Our target was the addiction module antitoxin RelB, from Bacteroidota: MDTTEKRNHARELIGKLDDEFFTAIYTLMESHVRQVEDRVLGYTAGGDPVKVGEFLAQADEQVQRAKAGEGLSVDELRKRSDAWLERTR

We started from this 94-residue minibinder: SEMSFPMKKLIKAGEEVDEDELPEKISEIINVIDKIMENFPKSDKKPSKEIFEFLDNLIKAIEKIIEKAPEELKEKFKELLEILKEIKETLKKQ

Here is the predicted structure of the unmutated complex.
Amino acid sequence: MDTTEKRNHARELIGKLDDEFFTAIYTLMESHVRQVEDRVLGYTAGGDPVKVGEFLAQADEQVQRAKAGEGLSVDELRKRSDAWLERTR
Amino acid sequence: SEMSFPMKKLIKAGEEVDEDELPEKISEIINVIDKIMENFPKSDKKPSKEIFEFLDNLIKAIEKIIEKAPEELKEKFKELLEILKEIKETLKKQ
Repeated sequence: MDTTEKRNHARELIGKLDDEFFTAIYTLMESHVRQVEDRVLGYTAGGDPVKVGEFLAQADEQVQRAKAGEGLSVDELRKRSDAWLERTR
Repeated sequence: SEMSFPMKKLIKAGEEVDEDELPEKISEIINVIDKIMENFPKSDKKPSKEIFEFLDNLIKAIEKIIEKAPEELKEKFKELLEILKEIKETLKKQ
């Protein structure tokens, strides 16, 4: 059974659990997700950690800004990437 | 696949995008790439494998978009793809 099939089956199984057992499973799932989101992806230039959860929230914010018409052109991005590459070489 | 859970929102863009939505997707991808560069300059601290998983999945999503895109938009997505690959390689060399 592949992961997609297991995920679909798990959604059905959740509905069959009594409340006490469901709470235990929910707590485990939430703890694991939090543990993943607390992992450090890397660091800013100032040395501050960037966590997985923070980065994903920032990415979603950037998607929303783009939908509102905020953002760079491709040409502007290329210029920024060239400067970024020069600073990181 | 082994992709981390947090990557799902952007990766689905390559599989579900209508042609009419592609200019908006260009803008979305641009803004995300800019945020990556802001958050992950070359530093004395090595980035984790999770950022490389994110970059690889975004690259794959853009490659799928390019397969579907009208010719006039393909060049923009190809440029975004090249920028991402350069960022990935730069971060790997740290």

Let's begin with the site. The binder's second helix lay against the target's helix from Phe55 to Lys67 and reached across to Leu72 and Leu77. The binder's next loop met the target's strand around Leu41, while its fourth helix followed the target from Val74 to Leu85. Every structure and outcome here was computed, and none was checked by experiment. Each step made one edit to the best design so far, which I'll call the template.

## Step 1: V32I

V32I left predicted binding to the target unchanged, so the starting design remained the template. In the binder's second helix, valine only grazed the target's Ala59 and Val63, and isoleucine, one carbon larger, did no more.

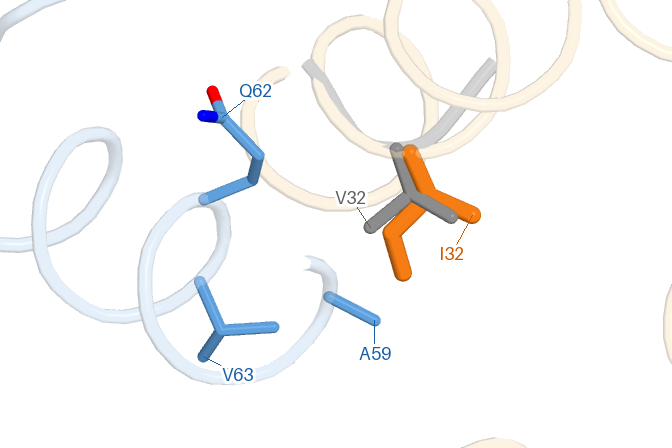
V32I beside target Ala59, Gln62 and Val63, with the old side chain in gray, the new one in orange and target residues in blue. Only one of the repeated predictions is pictured each time, with dashes for its possible hydrogen bonds; the text follows the consensus of the predictions, so the two can differ.

## Step 2: K35L

Between the template and the K35L variant, the better predicted binder was the variant, which became the new template. Lysine, in the second helix, had rested against the target's Gln58 and Gln62. Leucine kept those neighbors and added Phe55 and Ala59. My reading is that a branched hydrocarbon suited this partly nonpolar face better than a flexible, charged side chain.

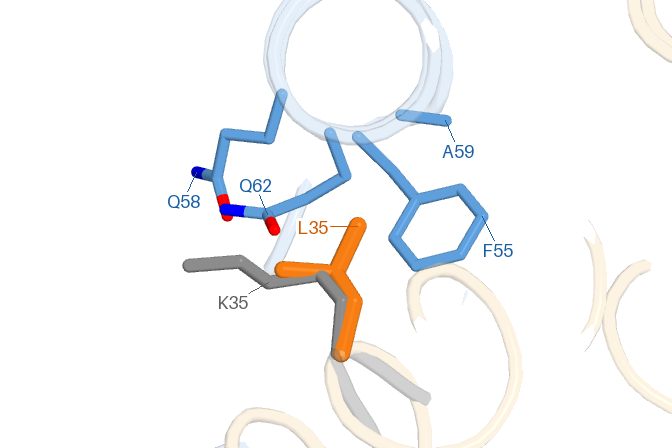
K35L with target Phe55, Gln58, Ala59 and Gln62.

## Step 3: L10S

Carrying L10S, the modeled complex appeared as stable as the template, and the edit was set aside. Leucine in the first helix had only brushed the target's Val63, and serine found no lasting partner. Notice that the salt bridge from binder Glu86 to target Arg78 also disappeared, at no evident cost.

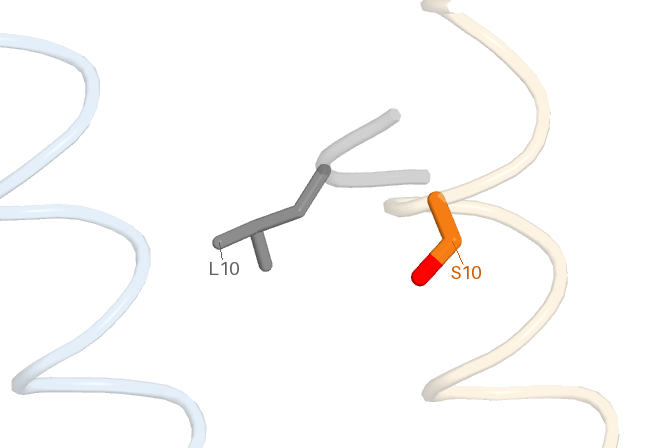
L10S, with the old binder laid onto the new pose and no target residue near enough to draw.

## Step 4: I51L

When I51L was modeled, the complex was stabilized, and the edit joined K35L in the template. The local contact didn't explain this, since leucine in the third helix touched the target's Leu41 more lightly than isoleucine had. Elsewhere, binder Met7 and Asn39 gained contact with target Val52 and Val50, respectively, and binder Lys42 hydrogen-bonded to the backbone of target Thr88. Perhaps the different branching let the wider interface settle.

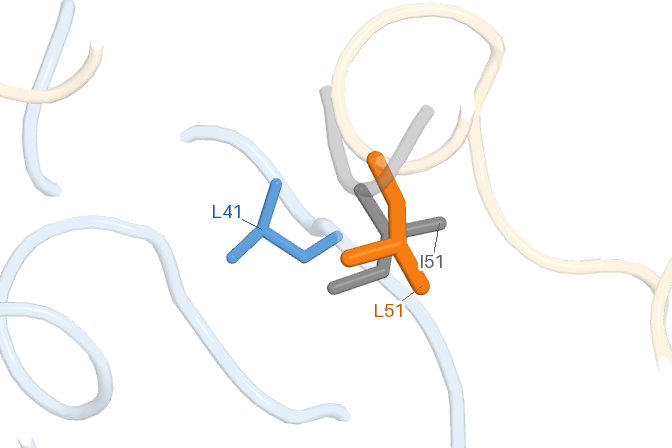
I51L next to target Leu41.

## Step 5: I26M

The I26M variant's predicted engagement with the target remained steady, so the template stood. Isoleucine and methionine alike just skimmed the target's Val74 from the second helix. The longer, more flexible chain apparently found nothing more to hold.

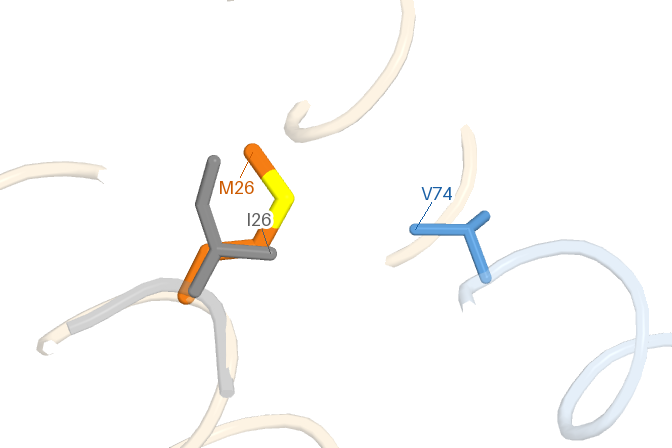
I26M near target Val74.

## Step 6: N31W

With N31W, the binder ranked below the template in predicted binding, and the edit was dropped. From the second helix, asparagine had hydrogen-bonded to the target's backbone at Gln62 and Glu70. Tryptophan kept the Glu70 bond and spread over Ala66, Gly71 and Leu72, but lost the bond to Gln62. Binder Glu28 also parted from target Ala66, and binder Leu35 from target Gln62. The broad ring probably couldn't make up for a small, well-placed amide.

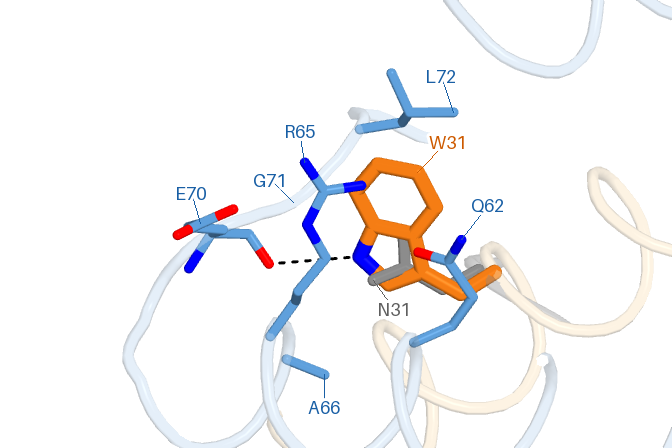
N31W among target Gln62, Arg65, Ala66, Glu70, Gly71 and Leu72.

## Step 7: M7W

M7W made no real difference to computed binding and wasn't kept. Methionine in the first helix had nestled among the target's Leu41, Val52, Phe55 and Leu56, whereas tryptophan held no consistent contact. You might expect a penalty for leaving such a hydrophobic patch, and the contacts didn't explain its absence.

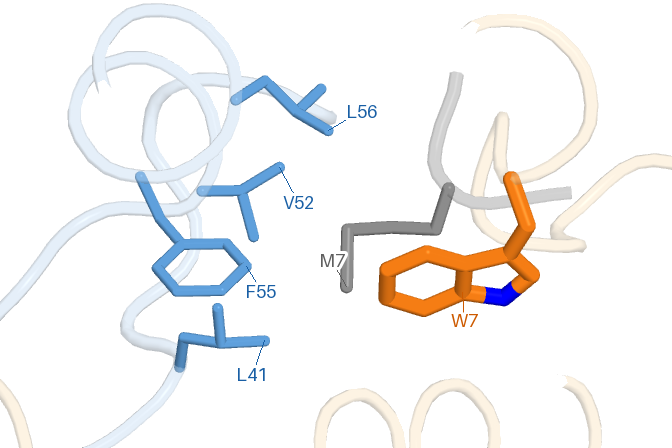
M7W with target Leu41, Val52, Phe55 and Leu56.

## Step 8: L80Y

Of the template and the L80Y variant, the template was predicted to bind better, so leucine stayed. It had sat in the fourth helix, lightly touching the target's Val74 and Leu77. Tyrosine pressed against Val74, but binder Glu79 lost its own contact there, and the salt bridge from binder Glu86 to target Arg78 broke. Losing that bridge had been harmless earlier, so I suspect the rigid ring itself fitted poorly.

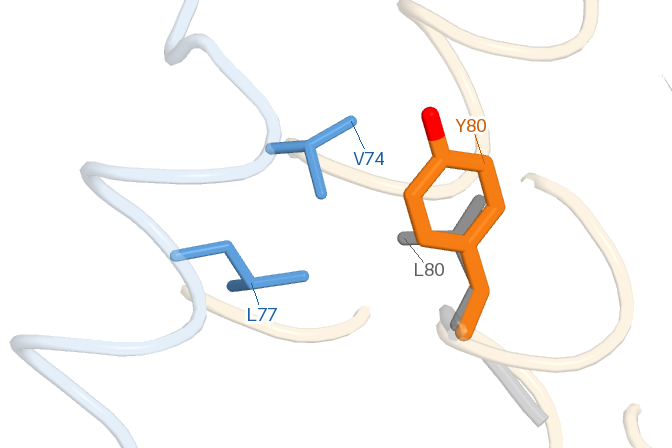
L80Y beside target Val74 and Leu77.

## Step 9: M7F

With M7F in place, the computed complex looked about as stable as the template, which we retained. Of methionine's hydrophobic partners on the target, phenylalanine kept only Leu56, while binder Met3 picked up target Val52. Together with the tryptophan result, this suggested that the interface depended little on this first-helix side chain.

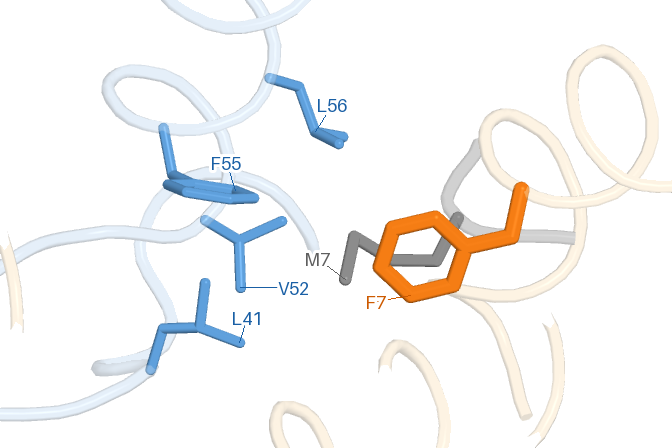
M7F with target Leu41, Val52, Phe55 and Leu56.

## Step 10: F5Y

When F5Y was modeled, the stability of the complex was unaffected, and the template stayed put. Either ring leaned from the first helix onto the target's Arg7, and tyrosine's hydroxyl added no hydrogen bond to the target.

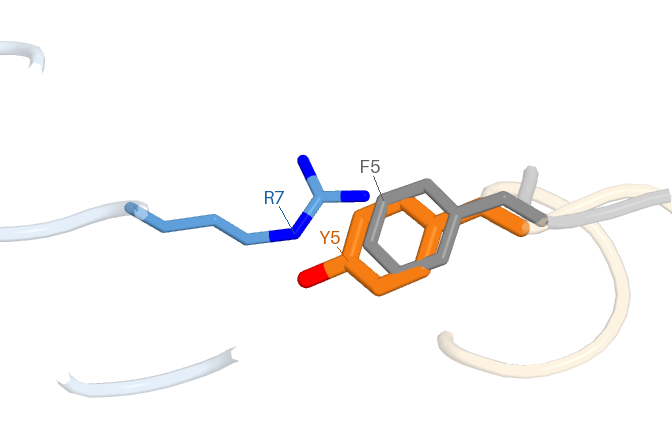
F5Y alongside target Arg7.

## Step 11: K42M

The K42M variant's hold on the target was expected to stay level, and the edit went no further. Lysine, in the loop after the second helix, had lain against the target's Thr88 and hydrogen-bonded to its backbone. Methionine preserved the touch but had no side-chain donor, which suggested that the bond was worth little.

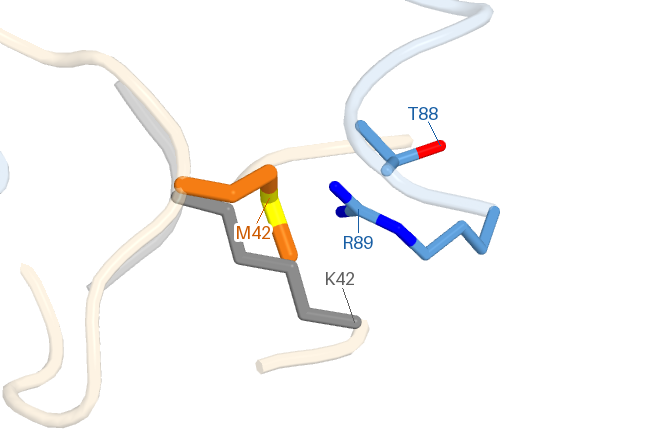
K42M near target Thr88 and Arg89.

## Step 12: L80M

With L80M, the design was predicted to bind on a par with the template, so leucine again remained. Like tyrosine, methionine made firmer contact with the target's Val74, but it left binder Glu79's contact there intact. A flexible chain could presumably adapt to a space that a ring could not.

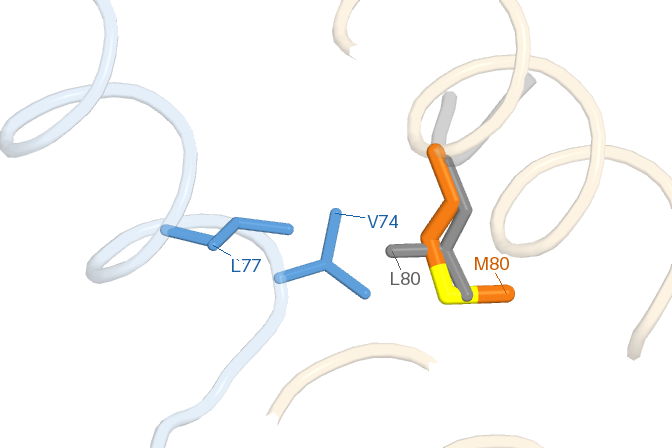
L80M beside target Val74 and Leu77.

## Step 13: K42H

K42H left modeled binding where it was and wasn't carried forward. Histidine hydrogen-bonded to the target's Thr88 and reached Trp84 and Leu85, beyond lysine's contacts. With lysine, methionine and histidine all faring alike, this loop position seemed tolerant.

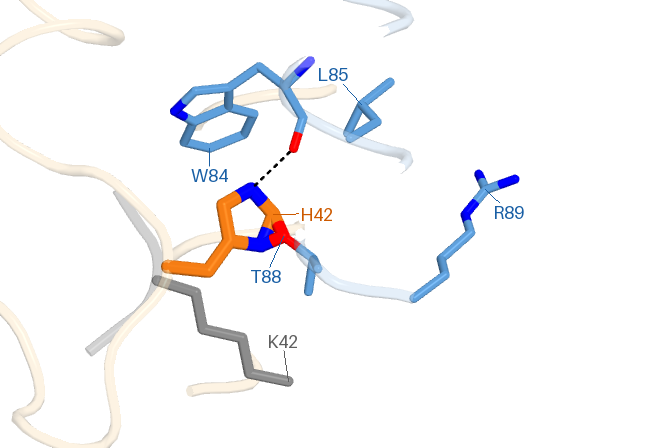
K42H with target Trp84, Leu85, Thr88 and Arg89.

## Step 14: G14L

Given the template and the G14L variant, the predictions favored the variant, and it became the template, with K35L and I51L still aboard. Glycine in the first helix had made no stable contact, and leucine only just reached the target's Val63. That seems too little to explain the gain. Leucine favors a helix much more than glycine does, so it may have steadied the binder itself.

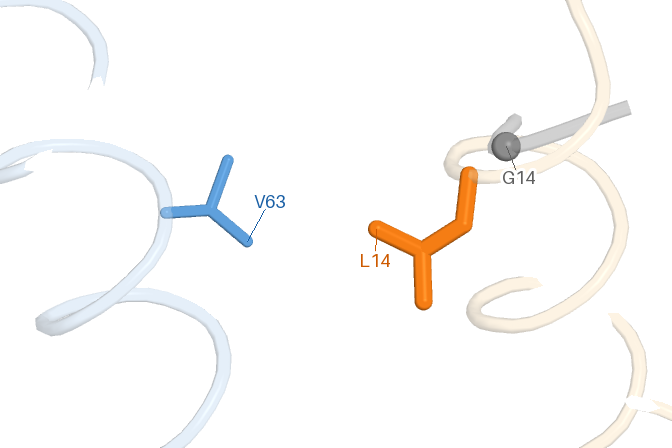
G14L near target Val63.

## Step 15: D34A

Carrying D34A, the predicted complex appeared no more or less stable than the template, and aspartate was retained. From the second helix, it had touched the target's Leu72 and formed a salt bridge with Arg80. Alanine gave up the bridge and merely brushed Leu72 and Leu77. Perhaps competition from water made that charge pair worth little, or alanine's preference for helices offset the loss.

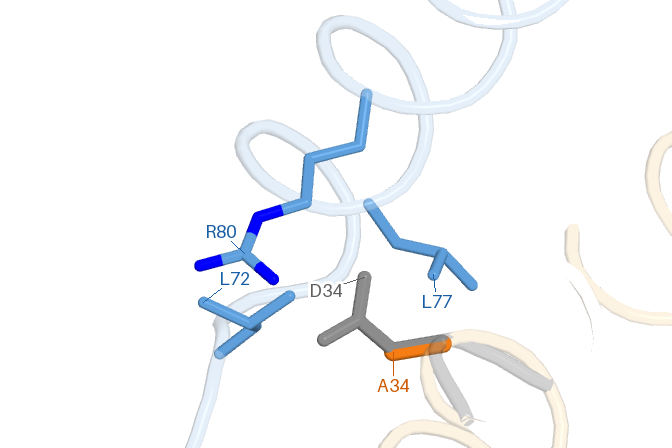
D34A with target Leu72, Leu77 and Arg80.

## Step 16: F40K

When F40K was modeled, the complex was destabilized, so the template kept phenylalanine. That ring had reached from the binder's loop into a cluster formed by the target's Leu41, Gly42, Val50 and Phe55. Lysine lay against target Trp84 instead, and binder Met7 lost touch with target Leu41 and Phe55. A charged chain was probably a poor match for that hydrophobic patch, and new contacts elsewhere didn't compensate.

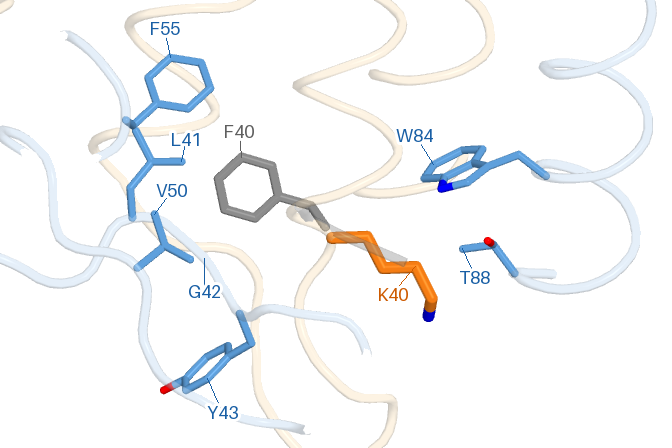
F40K with target residues including Leu41, Gly42, Val50, Phe55 and Trp84.

## Step 17: K45R

The K45R variant's computed engagement held steady, and the template was unchanged. Both residues lay against the target's Tyr43 from the binder's loop, but arginine lacked lysine's hydrogen bond to the backbone of target Gly47. That bond appeared dispensable.

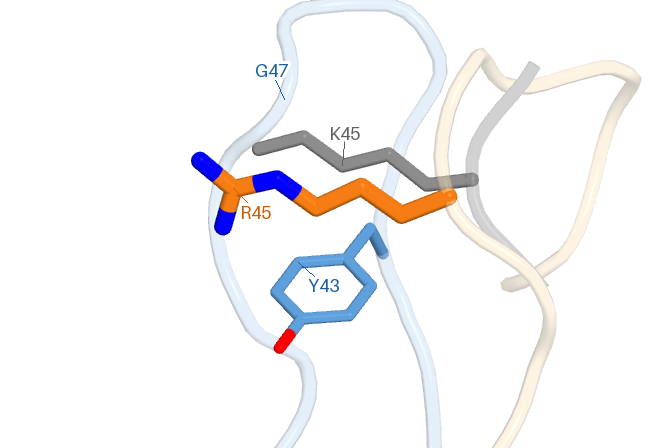
K45R beside target Tyr43 and Gly47.

## Step 18: E24Y

With E24Y, the binder ranked alongside the template in predicted binding, and the edit was left out. Glutamate in the second helix had rested on the target's Lys67, while tyrosine had no persistent partner. Despite the opposite charges, the original pairing apparently contributed little.

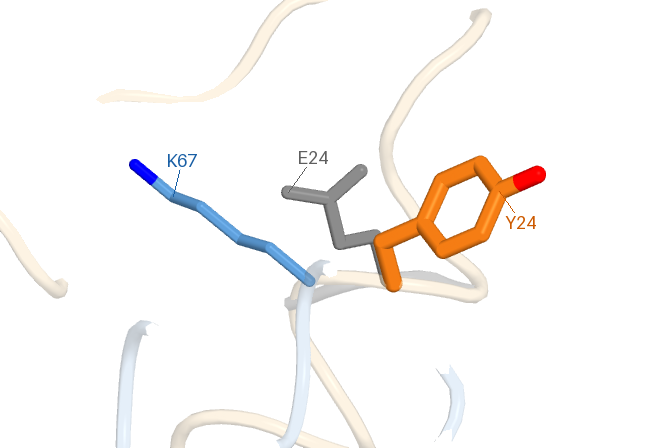
E24Y near target Lys67.

## The design and the target

The best design overall carried G14L, K35L and I51L. It was predicted to bind far better than the start, and its interface was modeled with confidence.

Here is its sequence: SEMSFPMKKLIKALEEVDEDELPEKISEIINVIDLIMENFPKSDKKPSKELFEFLDNLIKAIEKIIEKAPEELKEKFKELLEILKEIKETLKKQ

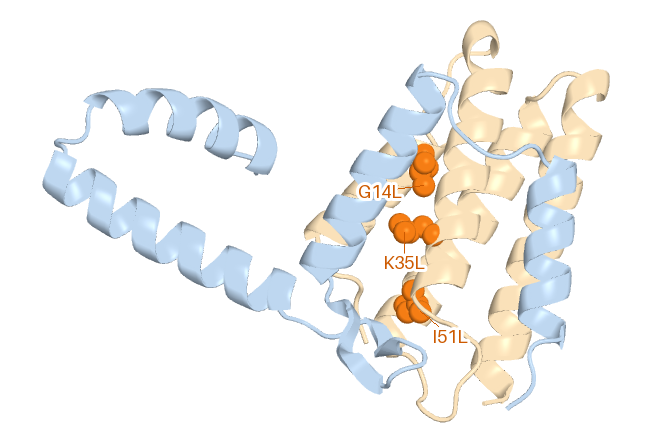
The whole final complex, with the target in pale blue, the binder in pale orange and the side chains changed by G14L, K35L and I51L as orange spheres.

So what did this target want? The predictions favored hydrophobic side chains around its Phe55, with leucine at binder position 35 and phenylalanine at 40. At binder position 31 they favored asparagine, whose amide reached the target's backbone. They also preferred leucine at binder positions 14 and 51, possibly through effects on the binder's own shape, and accepted leucine or methionine at 80. Binder Ile30, Met37, Ile83 and Ile87 covered the target's surface around Leu77 and Trp84, though no edit tested them.

The predictions were indifferent to the edits tried at binder positions 5, 7, 10, 24, 26, 32, 34, 42 and 45, even when a salt bridge or hydrogen bond vanished. To follow them, keep charge away from binder positions 35 and 40, avoid bulky rings at 31 and 80, and cover the target's nonpolar patches while preserving the hydrogen bonds from binder Asn31.